The target was a YbjN domain-containing protein from Rhodospirillaceae, possibly a single domain of a longer chain. Its binding site combined a strand edge, nearby loops and one face of a helix. The binder was a nanobody, numbered here sequentially along the chain rather than by an antibody scheme. Every structure and every effect on binding described below was computed, not measured.

Target sequence: MTDTDLHRFLTPALLRETLQAAGYRVGEAKGADGVPVLSSATNGLGFELRLFNPLPDEDDGTPPGVARFADATFRTAFQVRGELPLALVNGWNATHRFARLQLAGGSGAPDGWLIFDMDVVGLGGVTSGNLRAHVEIWDRLLQELLAWLRAELPKLAKAAPVAEPAAEASAA

Starting nanobody: EVQLVESGGGLVQAGGSLRLSCVASGITSDTGNPAWYRQPPGNERDWVATIIEEFIQFADSVKGRFTVSRDNAKNTLYLQMNSLEPEDTATYYCWDSGSNIWGQGTLVTVSS

Structure prediction before any mutation:
């Protein structure tokens, strides 16, 4: 795979090769819709690469059975214990580009999800170098997210009202 | 001079449970993410689970069967493994991303 190689659409094989060329170990499973989901991890963080918007077969000699997709999404998700303030999510989105953060799941649910994702568009053509650059951006953004969460969560906890002080409570 | 020491591995029947511990000694980095990895025989290390403050992730292959927790007072990371399958056979390692230090590993063998 050479950085100047041009791809007019995305396939699971192309994305697997892109990740493997960047040094990632890649797993693969079928998603609920039968579309392959690629999985990997970086620096102790798991993530997926999901394909979207299948392209119709063309009358151009493209072999049948090769699934082609217009775009893909890098995604990581965390189980969250307790409730996170939306100010945390908005703070990331207001100060960072490329990847978005969201809370998913019921309000006040004990097992909500923090979702972080970044889209890649292949339709219209991308080079292998562009795909590699997206992998590098994703890796950096994941590390920035972790540092940012560690810096920002304590500030929001300090601002929250303390539950009843009857016990001053922790012996701490 | 951080050291990580895993323990709790052993031989277990399919469907059984084990609890692994990873004890950190020395000064650990507050900027690191503790994680569990495993290396099946003849294969590369695979990520298993991570805990970051209130945020938890698992590899798809272990979701619903494994849990992870941390005892900061003891500098100990735990991996509770339930409903074990032969495919879970591996050497399990804990890892600290801040220091980039690995433990020596603890072997888990799941027999059918």
């Amino acid at each position: 795979m050479t950085d100047t190689d041009l791809h007019r659409f995305l396939t699971p094989a192309l994305l697997r090769e892109t990740l493997q060329a960047a040094g990632y170990r890649v797993g693969e499973a079928k998603g609920a819709d039968g579309v392959p989901v690629l999985s990997s991890a970086t620096n102790g963080l798991g993530f997926e690469l999901r394909l979207f918007n299948p392209l119709p077969d063309e009358d151009d000699g493209t072999p049948p059975g090769v699934a082609r997709f217009a775009d893909a999404t890098f995604r990581t998700a965390f189980q969250v214990r307790g409730e996170l303030p939306l100010a945390l999510v908005n703070g990331w989105n207001a100060t960072h580009r490329f990847a978005r953060l969201q809370l998913a799941g019921g309000s006040g649910a004990p097992d909500g999800w923090l979702i972080f994702d970044m889209d890649v568009v292949g339709l219209g053509g991308v080079t292998s170098g562009n795909l590699r650059a997206h992998v590098e951006i994703w890796d950096r953004l994941l590390q920035e997210l972790l540092a940012w969460l560690r810096a920002e969560l304590p500030k929001l906890a300090k601002a929250a009202p303390v539950a009843e002080p009857a016990a001053e409570a922790s012996a701490a | 001079e951080v050291q990580l020491v895993e323990s709790g591995g052993g031989l277990v029947q399919a469907g059984g449970s084990l609890r692994l511990s990873c004890v950190a000694s020395g000064i650990t980095s507050d900027t690191g993410n503790p994680a569990w990895y495993r290396q099946p025989p003849g294969n590369e290390r695979d990520w298993v689970a991570t805990i970051i403050e209130e945020f938890i992730q698992f590899a798809d292959s272990v979701k619903g069967r494994f849990t992870v927790s941390r005892d900061n007072a003891k500098n100990t990371l735990y991996l509770q493994m339930n409903s074990l399958e032969p495919e879970d056979t591996a050497t399990y390692y804990c890892w600290d991303s801040g220091s980039n230090i690995w433990g020596q590993g603890t072997l888990v063998t799941v027999s059918s």

In the starting model, the nanobody's CDR2 ran alongside the target strand around Gln79, while its framework met target Gly44 and Arg25. Each mutant was built on the working design, the best one so far, and compared with it. All swaps were in the nanobody.

## Mutant 1: Phe55→Leu

Phe55→Leu was predicted to strengthen binding greatly. The CDR2 phenylalanine had occupied a hydrophobic pocket between strand and helix, formed by target Phe78, Val80, Leu84, Leu114, Leu149 and Leu153. Leucine kept all of these but Leu84, which nanobody Glu54 picked up as the pose shifted. The smaller side chain probably seated better, outweighing a lost hydrogen bond between nanobody Asn33 and target Arg150. This became the working design.

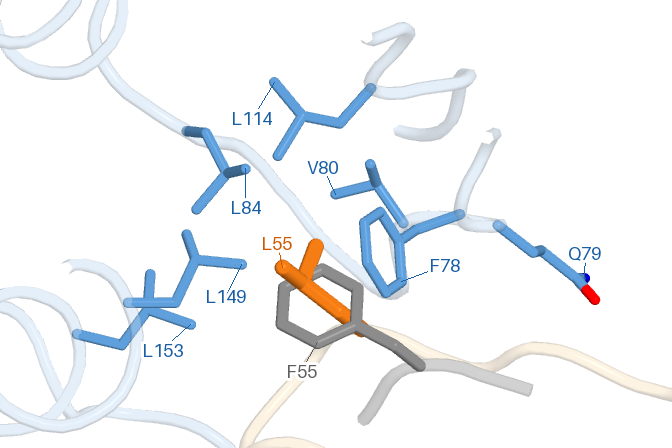
Phe55→Leu among target Phe78, Val80, Leu114, Leu149 and Leu153, with the old side chain gray, the new one orange and target residues blue. Each close-up shows one of several predicted models, with close polar atoms joined by dashes; the text follows the consensus of the predictions, so the two can differ.

## Mutant 2: Leu55→Met

With Leu55→Met, the modelled interface deteriorated sharply. Methionine reached most of the same pocket but lost target Leu153, and the pose moved, taking nanobody Glu54 off target Leu84. Hydrophobicity alone was evidently insufficient: the pocket seemed to prefer leucine's forked tip to a flexible, unbranched chain. Leu55 stayed.

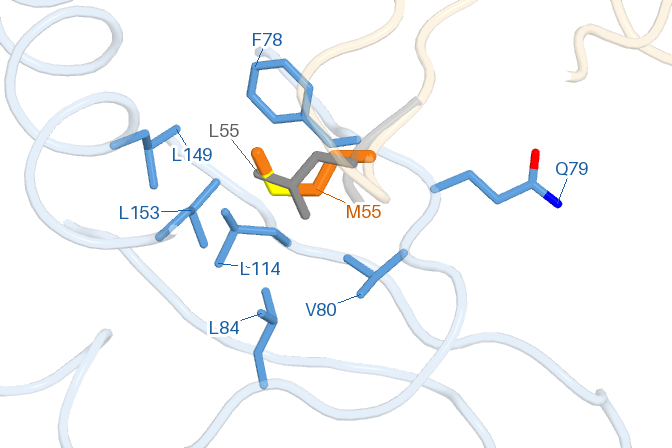
Leu55→Met beside target Phe78, Val80, Leu114, Leu149 and Leu153.

## Mutant 3: Asn33→Phe/Ile56→Leu

Asn33→Phe/Ile56→Leu was expected to help. In CDR1, Asn33 had rested against target Leu146; phenylalanine did so too and also reached target Gly44 in a shifted pose. Leu56 preserved the backbone hydrogen bond to target Gln79 and the packing on Arg81, and added packing against Gln79. Either swap could have buried more surface, and both were carried forward.

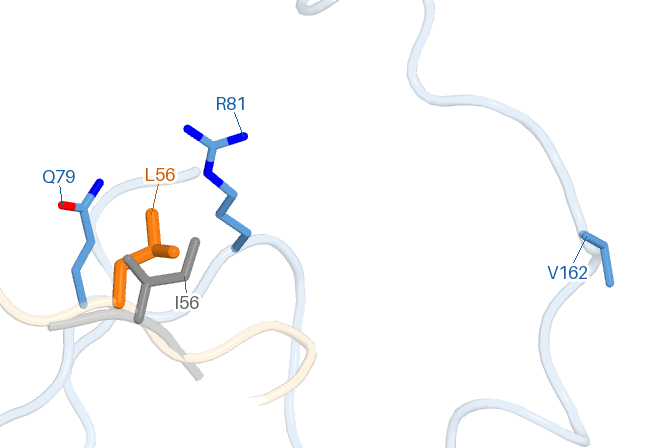
Ile56→Leu next to target Gln79 and Arg81.

## Mutant 4: Pro34→Met/Ile52→Leu/Glu53→Leu/Ser97→Ile

The modelled interface improved with Pro34→Met/Ile52→Leu/Glu53→Leu/Ser97→Ile. Where Ile52 had only grazed the target, Leu52 settled against Phe78 and Leu146. Leu53 gave up glutamate's salt bridge to target Arg150, kept Leu153 and gained Pro154. In CDR3, Ile97 made a new contact with target Leu146, whereas position 34 had no lasting contact before or after.

Nanobody Phe33 also moved, onto target Leu149, Arg150 and Leu153. Broader nonpolar coverage of the helix plausibly repaid the lost salt bridge, though no single swap could be credited. All four entered the working design.

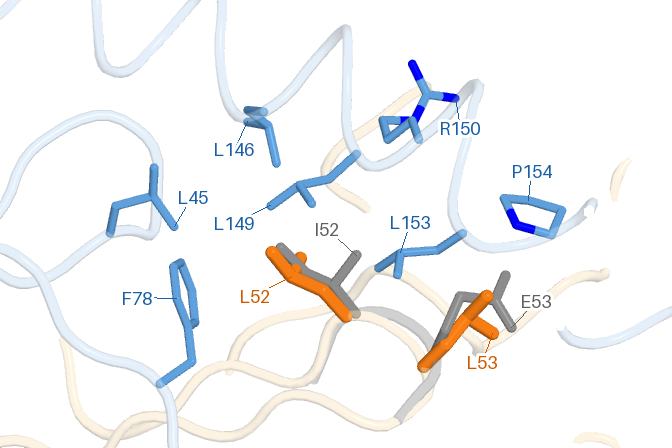
Ile52→Leu/Glu53→Leu near target Phe78, Leu146, Arg150, Leu153 and Pro154.

## Mutant 5: Phe33→His/Leu53→Gly/Leu55→Asn/Leu56→Val

Phe33→His/Leu53→Gly/Leu55→Asn/Leu56→Val was predicted to be strongly deleterious. No reliable pose emerged, so new contacts could not be read. The original side chains had covered the target helix, filled the pocket and leaned on Arg81. Stripping that surface while offering the greasy pocket a polar amide was a likely cause. The mutant was dropped.

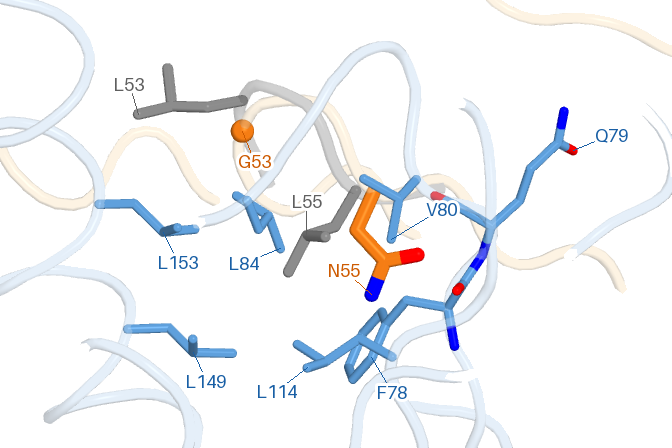
Leu55→Asn/Leu53→Gly laid onto the earlier design's pose, with target Phe78, Val80, Leu149 and Leu153.

## Mutant 6: Glu54→Gln/Gly98→Asp

Glu54→Gln/Gly98→Asp was predicted to be neutral. Gln54 retained the backbone hydrogen bond to target Arg81 and added packing on Arg81 and Leu84. In CDR3, Asp98 formed a salt bridge with target Arg150, which glycine had scarcely reached. The added contacts did not explain the flat result, although exposed salt bridges often gain little over interactions with water. Neither swap was kept.

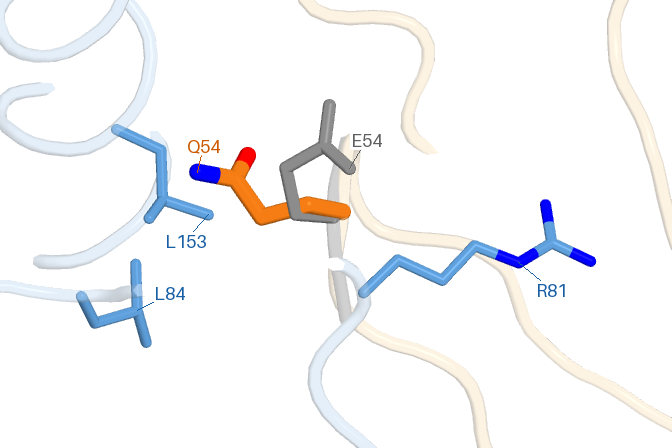
Glu54→Gln beside target Arg81 and Leu84.

## Mutant 7: Leu53→Val/Glu54→Val/Leu56→Ile/Gly98→Leu

Leu53→Val/Glu54→Val/Leu56→Ile/Gly98→Leu left the modelled interface about as good as before. The shorter Val53 held target Leu153 but lost Pro154, while Leu98 gained packing on target Arg150. Val54 and Ile56 maintained the backbone bonds to target Arg81 and Gln79, as suited branched residues that favor strands. Small gains and losses may have cancelled, and the working design stood.

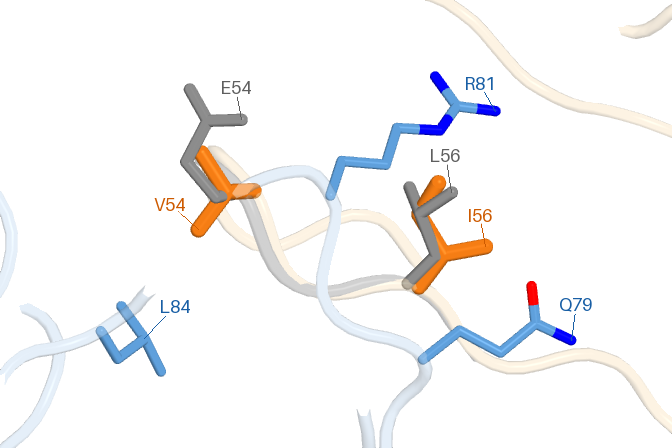
Glu54→Val/Leu56→Ile alongside target Gln79, Arg81 and Leu84.

## Mutant 8: Phe33→Glu/Ile51→Tyr

Phe33→Glu/Ile51→Tyr was expected to hurt badly. Glu33 traded the ring's packing on target Leu149, Arg150 and Leu153 for a salt bridge to Arg150. Tyr51 merely brushed target Arg81, from a position that had made no stable contact, and nanobody Leu52 slid off target Phe78. Charge was probably a poor substitute for nonpolar cover, though the tyrosine might also have disturbed CDR2. Both were discarded.

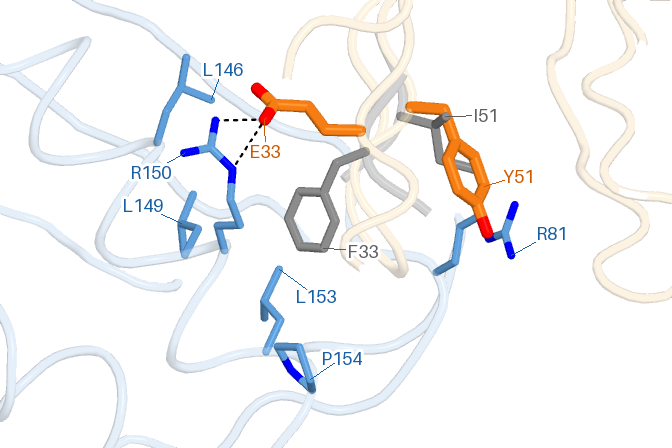
Phe33→Glu/Ile51→Tyr with target Arg81, Leu149, Arg150 and Leu153.

## Mutant 9: Phe33→Leu/Glu54→Gly

Predicted binding weakened with Phe33→Leu/Glu54→Gly. Leu33 touched target Leu146 instead of the ring's patch farther along the helix, and nanobody Leu52 left target Phe78 and Leu146 for Leu149. Gly54 still bonded to the backbone of target Arg81, but its flexibility may have carried a cost. The pair was not adopted.

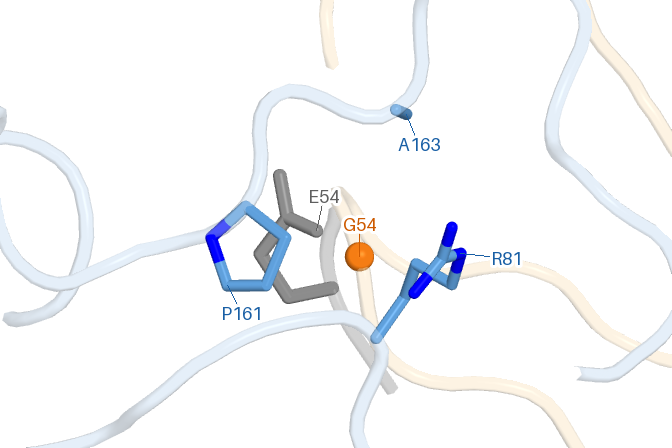
Glu54→Gly near target Arg81.

## Mutant 10: Phe33→Val/Leu56→Asn

Phe33→Val/Leu56→Asn was predicted to be deleterious. Val33 met target Leu146 and Arg150 but missed Leu149 and Leu153. Asn56 kept the backbone bond to target Gln79 and lost the packing on Arg81. Nanobody Leu52 again left target Phe78, suggesting that the ring at 33 had helped position its neighbor. The working design was unchanged.

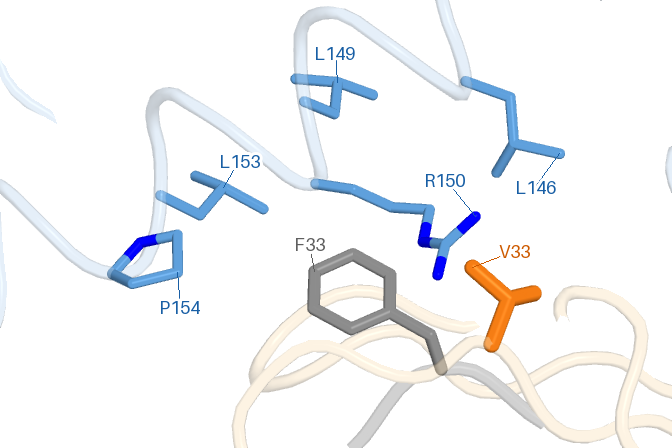
Phe33→Val against target Leu146, Leu149, Arg150 and Leu153.

## Mutant 11: Phe33→Tyr/Thr50→Asn/Leu55→Ile/Gly98→Asp

The modelled interface deteriorated markedly under Phe33→Tyr/Thr50→Asn/Leu55→Ile/Gly98→Asp. Ile55 retained target Phe78 and Leu153 but lost Val80, Leu114 and Leu149, perhaps because branching near the backbone kept it from filling the pocket. Tyr33 left the phenylalanine's patch for target Leu146. Asn50 preserved threonine's hydrogen bond to target Gly44 without its packing. A salt bridge from Asp98 to target Arg150 did not compensate, and nothing was carried forward.

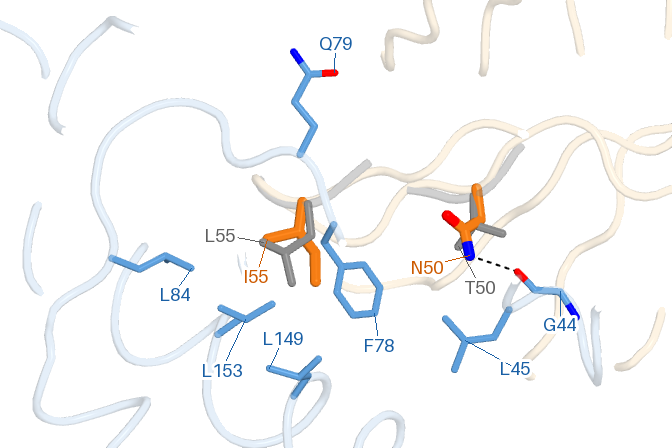
Leu55→Ile/Thr50→Asn with target Gly44, Phe78, Leu149 and Leu153.

## Mutant 12: Leu52→Trp/Gly98→Asp

Leu52→Trp/Gly98→Asp was predicted to weaken binding greatly. Tryptophan lost target Phe78 and spread over Leu146, Leu149 and Arg150. The pose shifted, pulling nanobody Phe33 off target Leu149 and Leu153, and nanobody Leu53 off Pro154. Asp98 paired with target Arg150, as it had in the neutral sixth mutant, so crowding by the indole was the likelier culprit. The mutant was set aside.

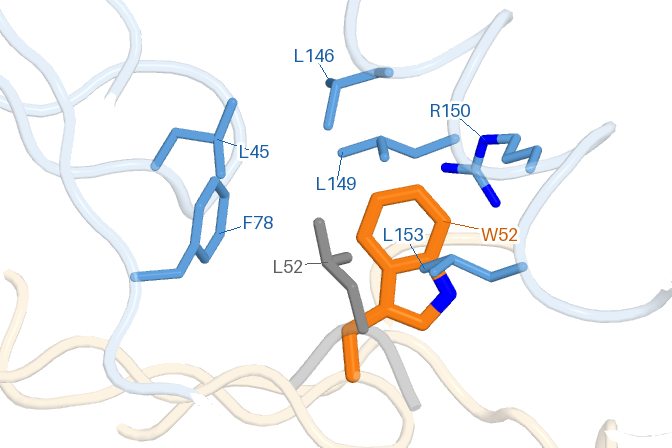
Leu52→Trp between target Phe78, Leu146, Leu149 and Arg150.

## Mutant 13: Glu54→Tyr/Gln57→Val

Glu54→Tyr/Gln57→Val was expected to hurt. Tyr54 kept the backbone bond to target Arg81 and added packing on Leu84. Val57 still touched target Phe78 but could not reproduce glutamine's hydrogen bonds to target Thr76 and the backbones of Gly46 and Ala77. Losing that network was the more plausible cause, and neither swap was retained.

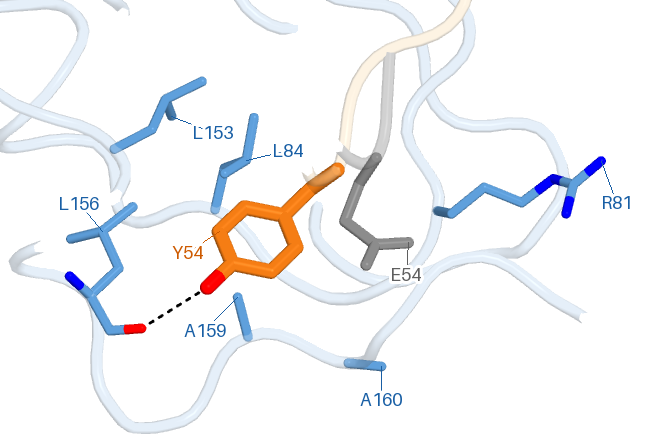
Glu54→Tyr near target Arg81 and Leu84.

## Mutant 14: Leu52→Arg/Gln57→Tyr

For Leu52→Arg/Gln57→Tyr, the predicted effect was severely deleterious, and the complex could not be modelled with confidence. Arginine brought charge to where leucine had lain against target Phe78 and Leu146, while tyrosine replaced the hydrogen-bonding amide with a bulky ring. Either could have disrupted docking. Leu52 and Gln57 remained.

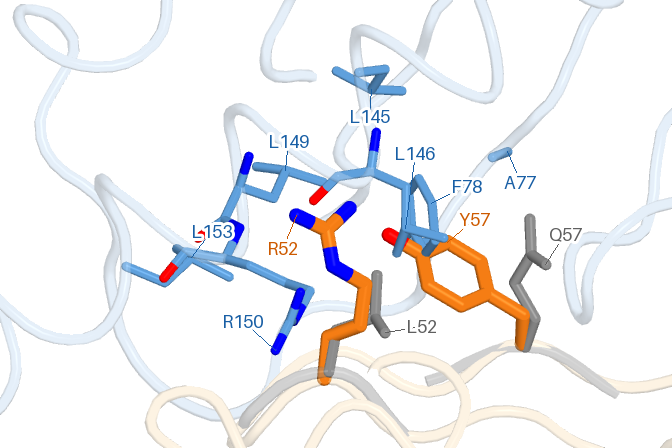
Leu52→Arg/Gln57→Tyr laid onto the earlier design's pose, with target Ala77, Phe78, Leu146 and Arg150.

## Mutant 15: Thr31→Glu/Glu54→Ile/Gly98→Leu/Asn100→Asp

Thr31→Glu/Glu54→Ile/Gly98→Leu/Asn100→Asp was predicted to leave binding essentially unchanged. Glu31, at a previously uninvolved CDR1 position, formed a salt bridge to target Arg150, and Leu98 packed on the same arginine. Ile54 kept the backbone bond to target Arg81 and reached Leu84, while position 100 stayed out of contact. These additions, apparently peripheral, brought no net gain and were not kept.

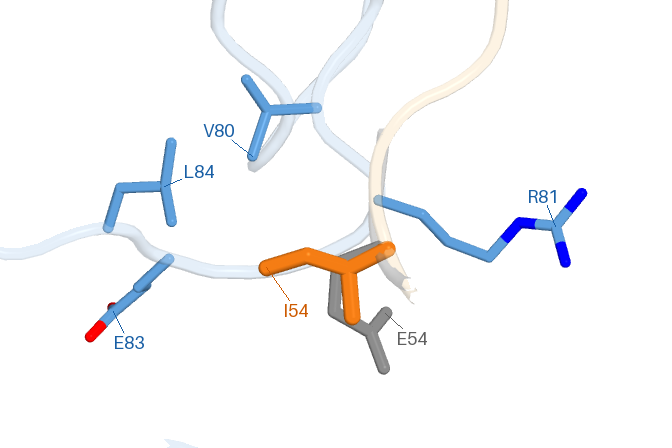
Glu54→Ile beside target Arg81 and Leu84.

## What the target wanted

The best design was mutant 4, carrying Asn33→Phe/Pro34→Met/Ile52→Leu/Glu53→Leu/Phe55→Leu/Ile56→Leu/Ser97→Ile. Its interface was modelled with confidence, and it was predicted to bind far better than the starting nanobody.

Final nanobody: EVQLVESGGGLVQAGGSLRLSCVASGITSDTGFMAWYRQPPGNERDWVATILLELLQFADSVKGRFTVSRDNAKNTLYLQMNSLEPEDTATYYCWDIGSNIWGQGTLVTVSS

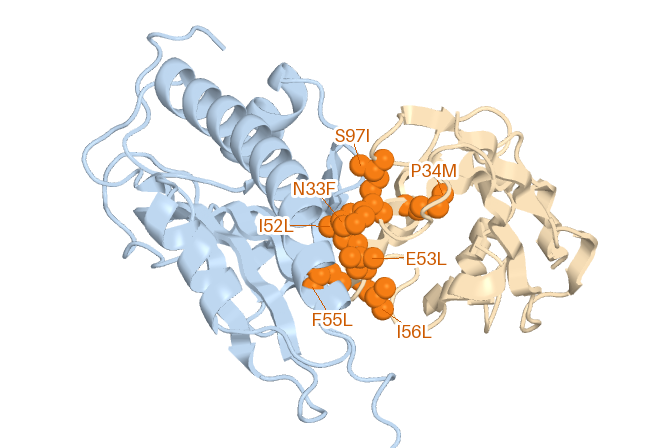
The whole final complex, with the target pale blue, the nanobody pale orange and side chains that differ from the start as orange spheres.

The predictions favored, most clearly, leucine at nanobody position 55, in the pocket lined by target Phe78, Val80, Leu114, Leu149 and Leu153. It beat both phenylalanine and methionine in single swaps. Evidence from combined swaps favored nonpolar cover for the target helix: Phe33, a medium-sized Leu52, and aliphatic side chains at 53 and 97.

Along the target strand, the models favored backbone pairing through nanobody positions 54 and 56, with glutamine at 57 for its hydrogen bonds. Position 54 accepted glutamate, glutamine, valine or isoleucine, and 56 leucine or isoleucine. The framework contacts were never varied, but in the final model nanobody Tyr37 and Trp47 held target Gly44, and nanobody Glu44 and Asp46 paired with target Arg25.

The predictions argued against bulk or charge at 52, polar or differently shaped side chains at 55, and replacing Phe33 or Gln57. They gave no reason to pursue salt bridges to target Arg150, least of all at the expense of hydrophobic packing.